# Fitting a nanobody to an aromatic surface on a DUF960 protein

This site poses a problem of mixed chemistry. Aromatic and aliphatic side chains lie across a set of strands, bordered by loops carrying tyrosines and acids. A binder has to cover the greasy surface while satisfying the polar groups it shields from water.

The target was a DUF960 domain-containing protein from Paenibacillaceae: MFPKHARYVTSRANDMIGPELQVILWSLIDRDLDEGQELDYLQVFTLSIVHDSDRIYQRIRQKQEQPKRKKLHEISGIIEPVSGVTVWIIDSGDYCTMLLPDDY

The starting binder was a 120-residue nanobody (VHH): EVQVVESGGGLVQPGGSLRLSCAASGFTLGDGKWDLGWYRQAPGNQHERVAIITSEGFTSYPDSVKGRFTISRDNAKNTGYLQMNSLKSEDTAVYYCAAQDIRRLSVKYWGQGTQVTVSS

In silico complex, binder last:
């Protein structure tokens, strides 16, 4: 699932999500795979910014339907954090794609 | 050959309801390889997706129809549905069903469309 050698991003998702966050989203999937977790072909990432006192964190909510799972990630040190964006990553078998919901 | 055919469009008063059907042929909705979407296009506008149901049961709706529209599928009948409630004049459009091949994102099959008109 989610083959490392065949990962693509749509032009709209690439414009919306900087390369640092793209790498992070892919690494979250790779972590799940390395831990032996069962992944759904559709991974839904909701991006938001958390302000905690004088610090800023990137929040990433990761969701899948089967098996139903929700994970919350908060990451400090992101140069250009993003809010108000939903990103999908879809496994098509021979390849996988990062896209915005409206690209589908 | 993969086909989907819409039906159930018509004229309805504001506040009314319609149920659209999407009959699939040439493939099996329940085989885990297909997502189903409903789209609409009003004159002068681009297509807008109004509902999607994935093969695993995830559903999504834009804010413009959330709470009013419900997508479903009946795998035994090889048919998808769009229940549209509390219809408004701005819902007037041609509605299209589309079957999305999960394994080939560039492959999507569209129906011919069915007209929905919401008018007094």
């Amino acid at each position: 699932m989610f083959p490392k050698h065949a990962r693509y991003v749509t032009s709209r998702a690439n414009d919306m999500i900087g390369p640092e966050l793209q790498v992070i989203l892919w690494s979250l999937i790779d972590r799940d795979l390395d831990e032996g977790q069962e992944l759904d072909y559709l991974q839904v990432f909701t991006l938001s910014i958390v302000h905690d006192s004088d610090r800023i964190y990137q929040r990433i909510r990761q969701k899948q339907e089967q098996p139903k799972r929700k994970k919350l990630h908060e990451i400090s040190g992101i140069i250009e954090p993003v809010s108000g964006v939903t990103v999908w990553i879809i496994d098509s078998g021979d390849y996988c794609t990062m896209l915005l919901p409206d690209d589908y | 050959e993969v086909q989907v055919v819409e039906s159930g469009g018509g004229l309805v008063q504001p506040g009314g309801s319609l149920r659209l059907s999407c009959a699939a042929s040439g493939f099996t909705l329940g085989d885990g390889k297909w997502d189903l979407g409903w789209y609409r296009q009003a004159p002068g506008n681009q297509h807008e997706r109004v509902a999607i149901i994935t093969s695993e049961g995830f559903t999504s709706y834009p804010d413009s129809v959330k709470g009013r529209f419900t997508i479903s599928r009946d795998n035994a009948k090889n048919t998808g549905y769009l229940q549209m409630n509390s219809l408004k004049s701005e819902d007037t459009a041609v509605y299209y069903c589309a079957a999305q091949d999960i394994r080939r994102l560039s492959v999507k099959y569209w129906g011919q469309g069915t007209q929905v008109t919401v008018s007094s």

All structures and outcomes here came from computation, and none from measurement. Each trial made one mutation in the working design, meaning the best binder up to that point.

## Trial 1: S to A at position 55

Following S to A at position 55, the target was predicted to be bound far more weakly than by the starting design. In CDR2, S55 had hydrogen bonded to target Y41 through both backbone and side chain. The alanine variant could not be placed reliably, which suggested that the hydroxyl mattered.

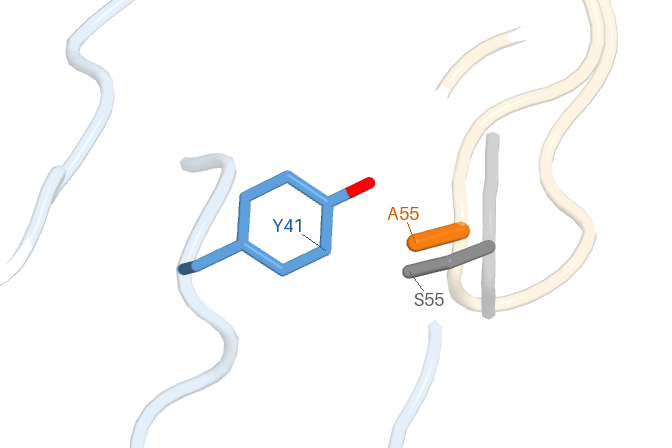
S to A at position 55, overlaid on the earlier pose, with the old side chain gray, the new one orange and target Y41 blue. Only one of the repeated predictions is pictured each time, with dashes for its possible hydrogen bonds; only those that persist from model to model count as bonds in the text.

## Trial 2: Q to W at position 100

Q to W at position 100 likely made a much looser binder, according to the model. Q100 in CDR3 had rested against target Y104, the last residue of that chain. Tryptophan can stack with tyrosine, but no dependable complex emerged, perhaps because the indole needed more room than was available.

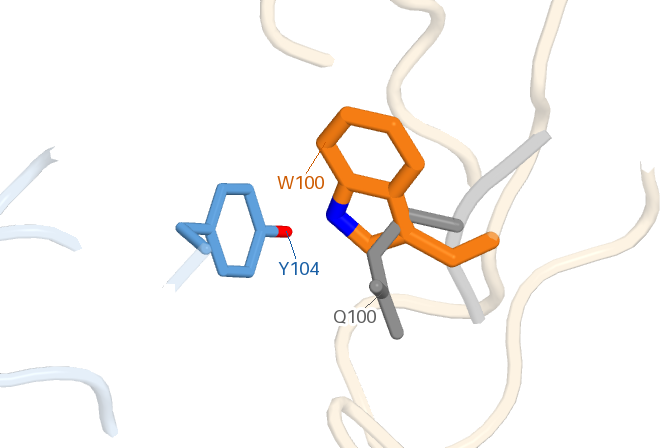
Q to W at position 100 beside target Y104, overlaid on the earlier pose.

## Trial 3: D to F at position 35

On this prediction, D to F at position 35 would make binding far weaker. D35 in CDR1 had hydrogen bonded to target Y41 and Y104 while lying against the latter. Phenylalanine is bulkier and cannot replace those bonds, which plausibly explained why its binding mode was uncertain.

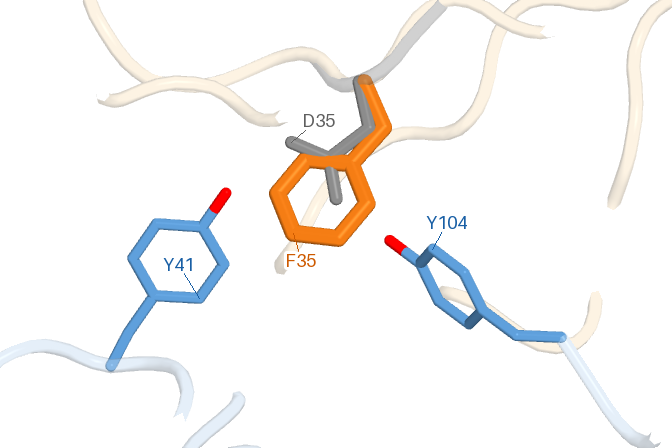
D to F at position 35 with target Y41 and Y104, overlaid on the earlier pose.

## Trial 4: F to I at position 58

Checked in silico, F to I at position 58 looked like a major downgrade. F58 in CDR2 had covered target L42, V44, K63, E65 and W88. Isoleucine kept the hydrophobic character but gave no trustworthy pose, so this patch probably needed the breadth of a flat ring.

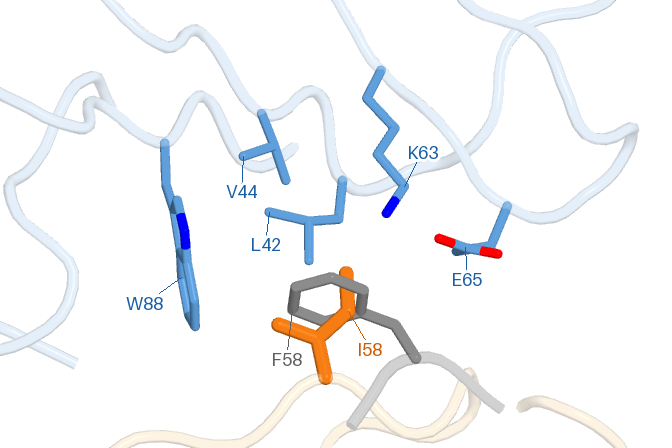
F to I at position 58 among target L42, V44, K63, E65 and W88.

## Trial 5: I to L at position 102

The mutation evaluated was I to L at position 102, and the result was a far looser predicted binder. I102 in CDR3 had leaned on target Y41 and made a backbone hydrogen bond to target S92. Leucine left the placement unresolved. Since the two are isomers, the position of the branch presumably mattered, for either packing or loop shape.

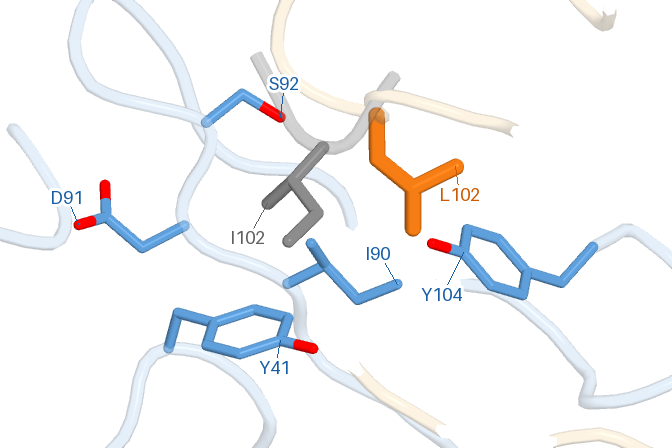
I to L at position 102 near target Y41, I90, D91, S92 and Y104, overlaid on the earlier pose.

## Trial 6: R to D at position 103

After R to D at position 103, the target was expected to be bound less well. R103 in CDR3 had only grazed target S92 and Y95, yet the variant had no reliable pose. Such light contacts did not explain the loss, though reversing the charge near an acidic target may have contributed.

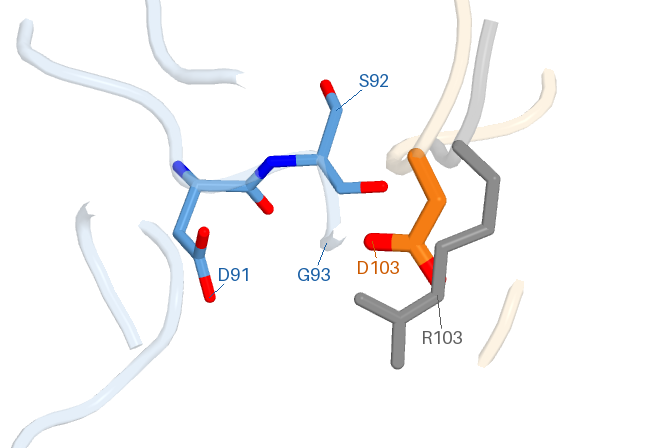
R to D at position 103 near target D91, S92 and G93, overlaid on the earlier pose.

## Trial 7: S to D at position 55

S to D at position 55 was predicted to loosen binding greatly. Serine's hydrogen bonds to target Y41 gave way to an uncertain complex. Taken with the alanine result, this suggested that neither small size nor polarity alone could substitute for a compact, neutral hydroxyl.

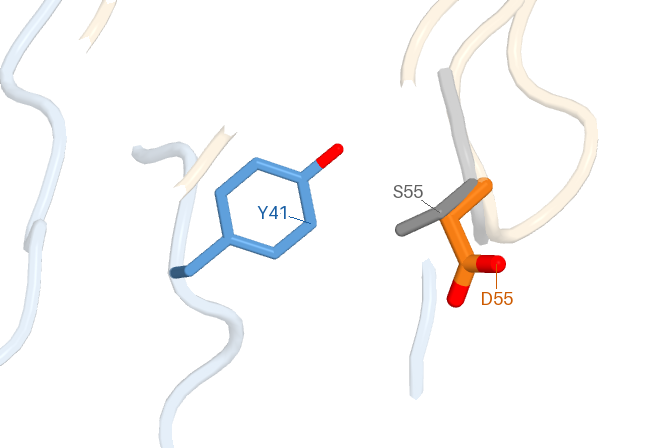
S to D at position 55 beside target Y41, overlaid on the earlier pose.

## Trial 8: T to K at position 54

By the calculation, T to K at position 54 would make binding much weaker. T54 in CDR2 had just brushed target Y41 and L42, and the lysine variant found no convincing fit. A lightly contacting residue can still occupy a tight space, and a long, charged chain may have overfilled this one.

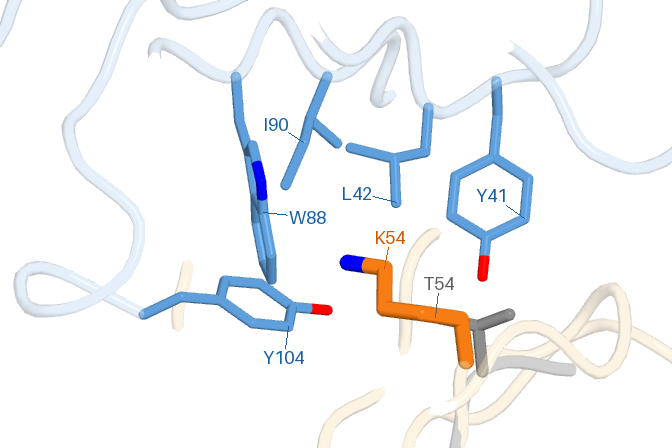
T to K at position 54 near target Y41, L42, W88, I90 and Y104, overlaid on the earlier pose.

## Trial 9: S to D at position 60

Tested computationally, S to D at position 60 looked like an upgrade. S60 in CDR2 had made no consistent contact, whereas D60 settled against target W88, which binder I52 and F58 already touched. The slightly longer side chain probably extended coverage of that ring, and no specific role for its charge was evident. D60 entered the working design.

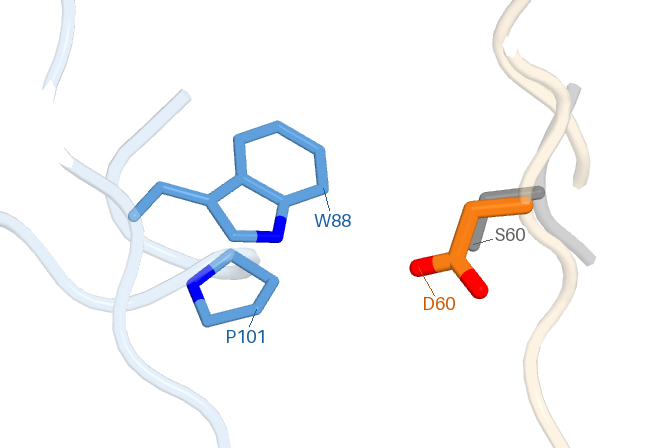
S to D at position 60 with target W88 and P101.

## Trial 10: L to V at position 105

Here the mutation was L to V at position 105, and the modelled binder was far looser than the working design. L105 in CDR3 had nestled against target I90 and Y104, with a backbone hydrogen bond to target Y95. With valine, the nanobody adopted a different pose, in which V105 merely skimmed target H51. The shorter side chain may have failed to reach the original patch.

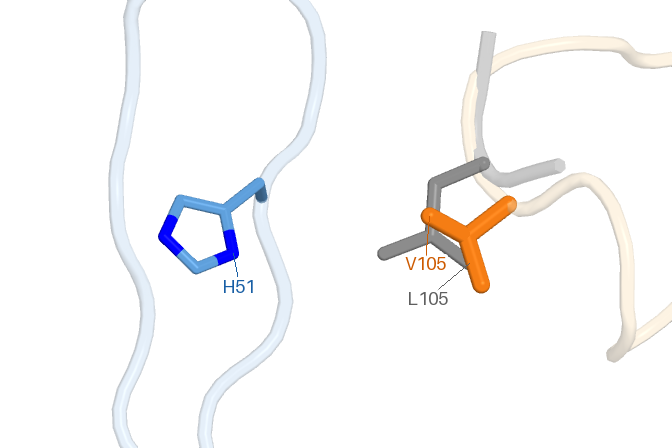
L to V at position 105 near target H51, with the old binder overlaid on the new pose.

## Trial 11: G to R at position 57

Following G to R at position 57, the target was predicted to be bound better. This CDR2 position touched target E65 only lightly, both before and after. Its binder neighbour E56, however, stopped lying against target E65 and no longer sat close to the like charge of target D40. The gain may therefore have come indirectly, through reduced repulsion. R57 was carried forward with D60.

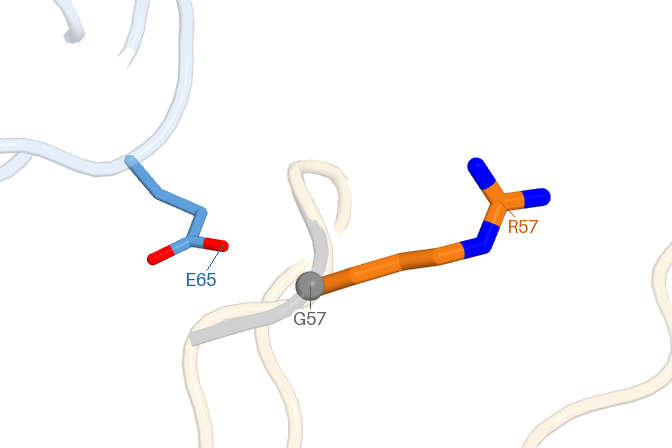
G to R at position 57 beside target E65.

## Trial 12: L to G at position 105

L to G at position 105 likely made a looser binder, as modelled. The pose changed, exchanging leucine's contacts with target I90, Y95 and Y104 for a faint touch on target H51. Losing a hydrophobic anchor fitted both this and the valine result, but the contacts did not explain why glycine's setback was milder.

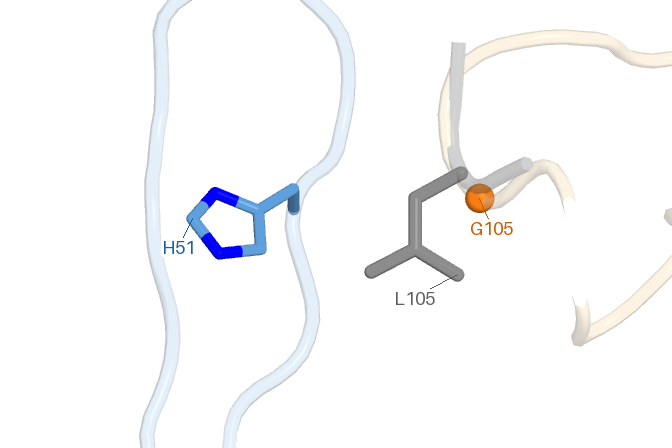
L to G at position 105 near target H51, with the old binder overlaid on the new pose.

## Trial 13: T to W at position 54

On this prediction, T to W at position 54 would weaken binding sharply. Threonine's glancing contacts with target Y41 and L42 were replaced by a doubtful pose. Lysine and tryptophan differ chemically but are both large, making crowding a reasonable shared explanation.

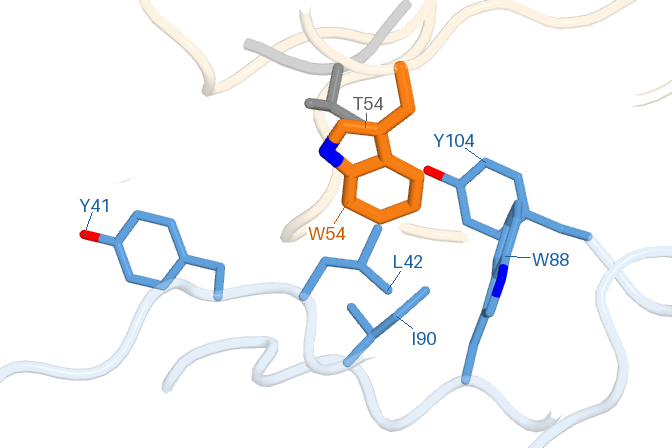
T to W at position 54 near target Y41, L42, W88, I90 and Y104.

## Trial 14: L to K at position 105

In silico, L to K at position 105 looked like a severe downgrade. Leucine had lain against target I90 and Y104, while the lysine variant could not be positioned with confidence. Lysine has ample reach, so this patch seemed to need nonpolar bulk as well as length.

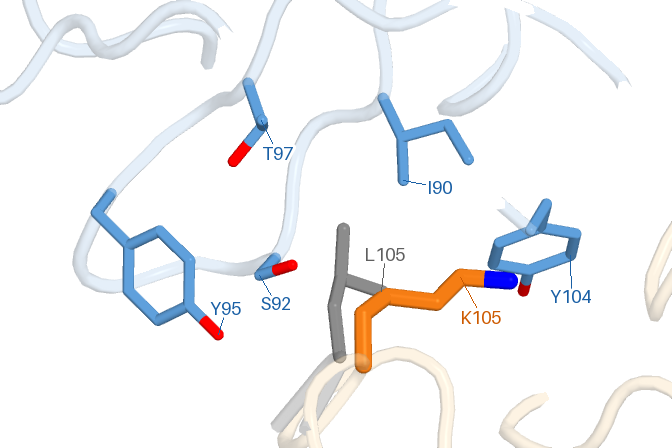
L to K at position 105 near target I90, S92, Y95, T97 and Y104, overlaid on the earlier pose.

## Trial 15: D to E at position 35

This trial evaluated D to E at position 35, and the computed result was a much looser binder. D35 had both hydrogen bonded to and pressed against target Y41 and Y104. Glutamate preserved the charge but yielded no credible pose. Alongside the phenylalanine result, this implied a need for a carboxylate at just the distance aspartate provides.

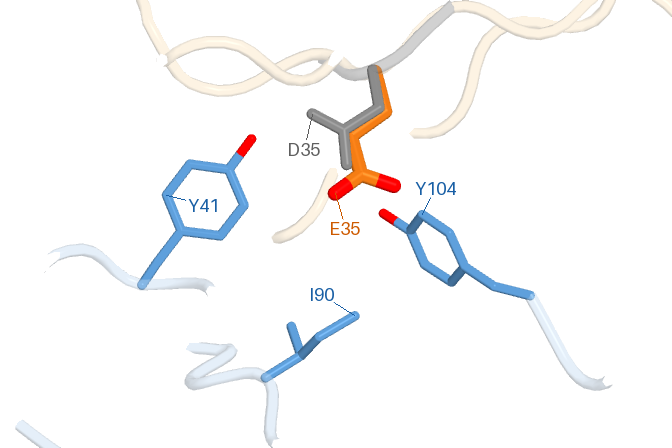
D to E at position 35 near target Y41, I90 and Y104, overlaid on the earlier pose.

## Trial 16: E to S at position 56

After E to S at position 56, the target was expected to be bound more tightly. E56 in CDR2 had lain against target D40, Y41 and Q66. S56 kept the Q66 contact and hydrogen bonded to D40. Offering that acid a hydroxyl in place of another acid probably outweighed the lost packing. S56 joined the working design.

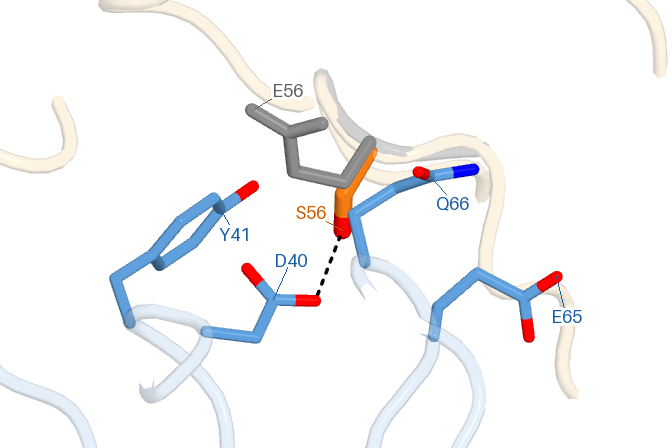
E to S at position 56 with target D40, Y41, E65 and Q66.

## Trial 17: K to E at position 108

K to E at position 108 was predicted to make the binder far looser. K108 in CDR3 had lightly touched target Y104. E108 made no lasting contact, and binder S55 also lost its packing against target Y41. Repulsion from the target's acidic C-terminal end was a possible cause, although the contacts alone did not account for so large a drop.

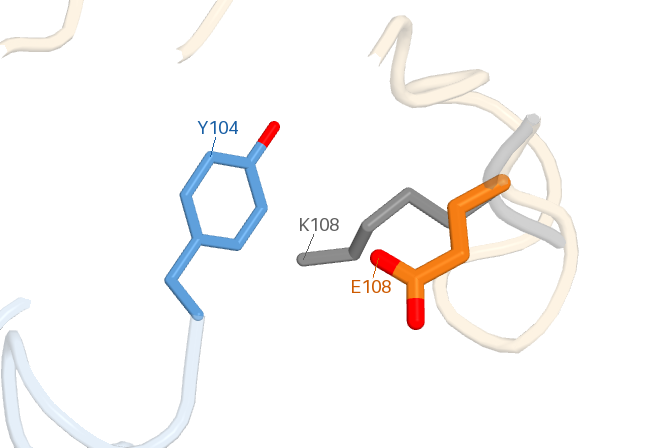
K to E at position 108 beside target Y104.

## The resulting design and what this target wants

The best design overall came from trial 16 and combined S to D at position 60, G to R at position 57 and E to S at position 56. Its predicted binding was far better than that of the start, and its interface was modelled with confidence.

Its sequence was: EVQVVESGGGLVQPGGSLRLSCAASGFTLGDGKWDLGWYRQAPGNQHERVAIITSSRFTDYPDSVKGRFTISRDNAKNTGYLQMNSLKSEDTAVYYCAAQDIRRLSVKYWGQGTQVTVSS

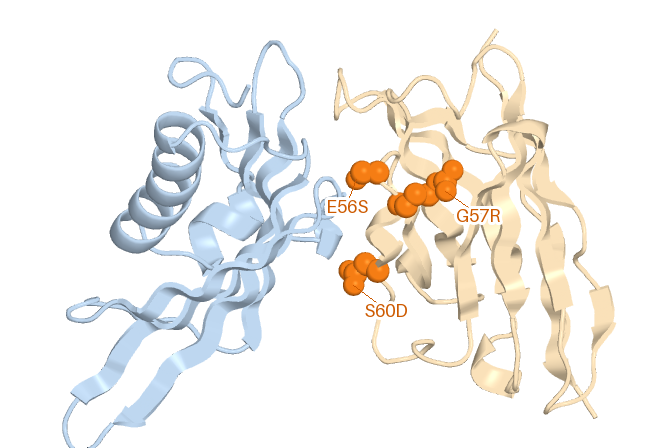
The whole final complex, with the target pale blue, the binder pale orange and the side chains that differ from the start as orange spheres.

The predictions favored a precise fit around target Y41 and Y104. On the binder, that meant a short carboxylate at 35, a small hydroxyl at 55, isoleucine at 102 and glutamine over tryptophan at 100. Framework Y39 and R49 hydrogen bonded to the backbone of the target's C-terminal segment, and binder I52 met target W88 and Y104, but these positions were never varied.

Over the hydrophobic strands, the predictions favored an aromatic ring at binder position 58 for target L42, V44 and W88, aspartate at 60 beside that tryptophan, and leucine at 105 against target I90. Near target D40 and E65, they preferred a neutral hydrogen bond donor at 56 and arginine over glycine at 57.

They disfavored large side chains at binder position 54, acids at 55, 56, 103 and 108, and shorter or charged replacements at 105. Even conservative swaps at 35, 102 and 105 carried large predicted costs, so side chain shape appeared to matter as much as chemical class.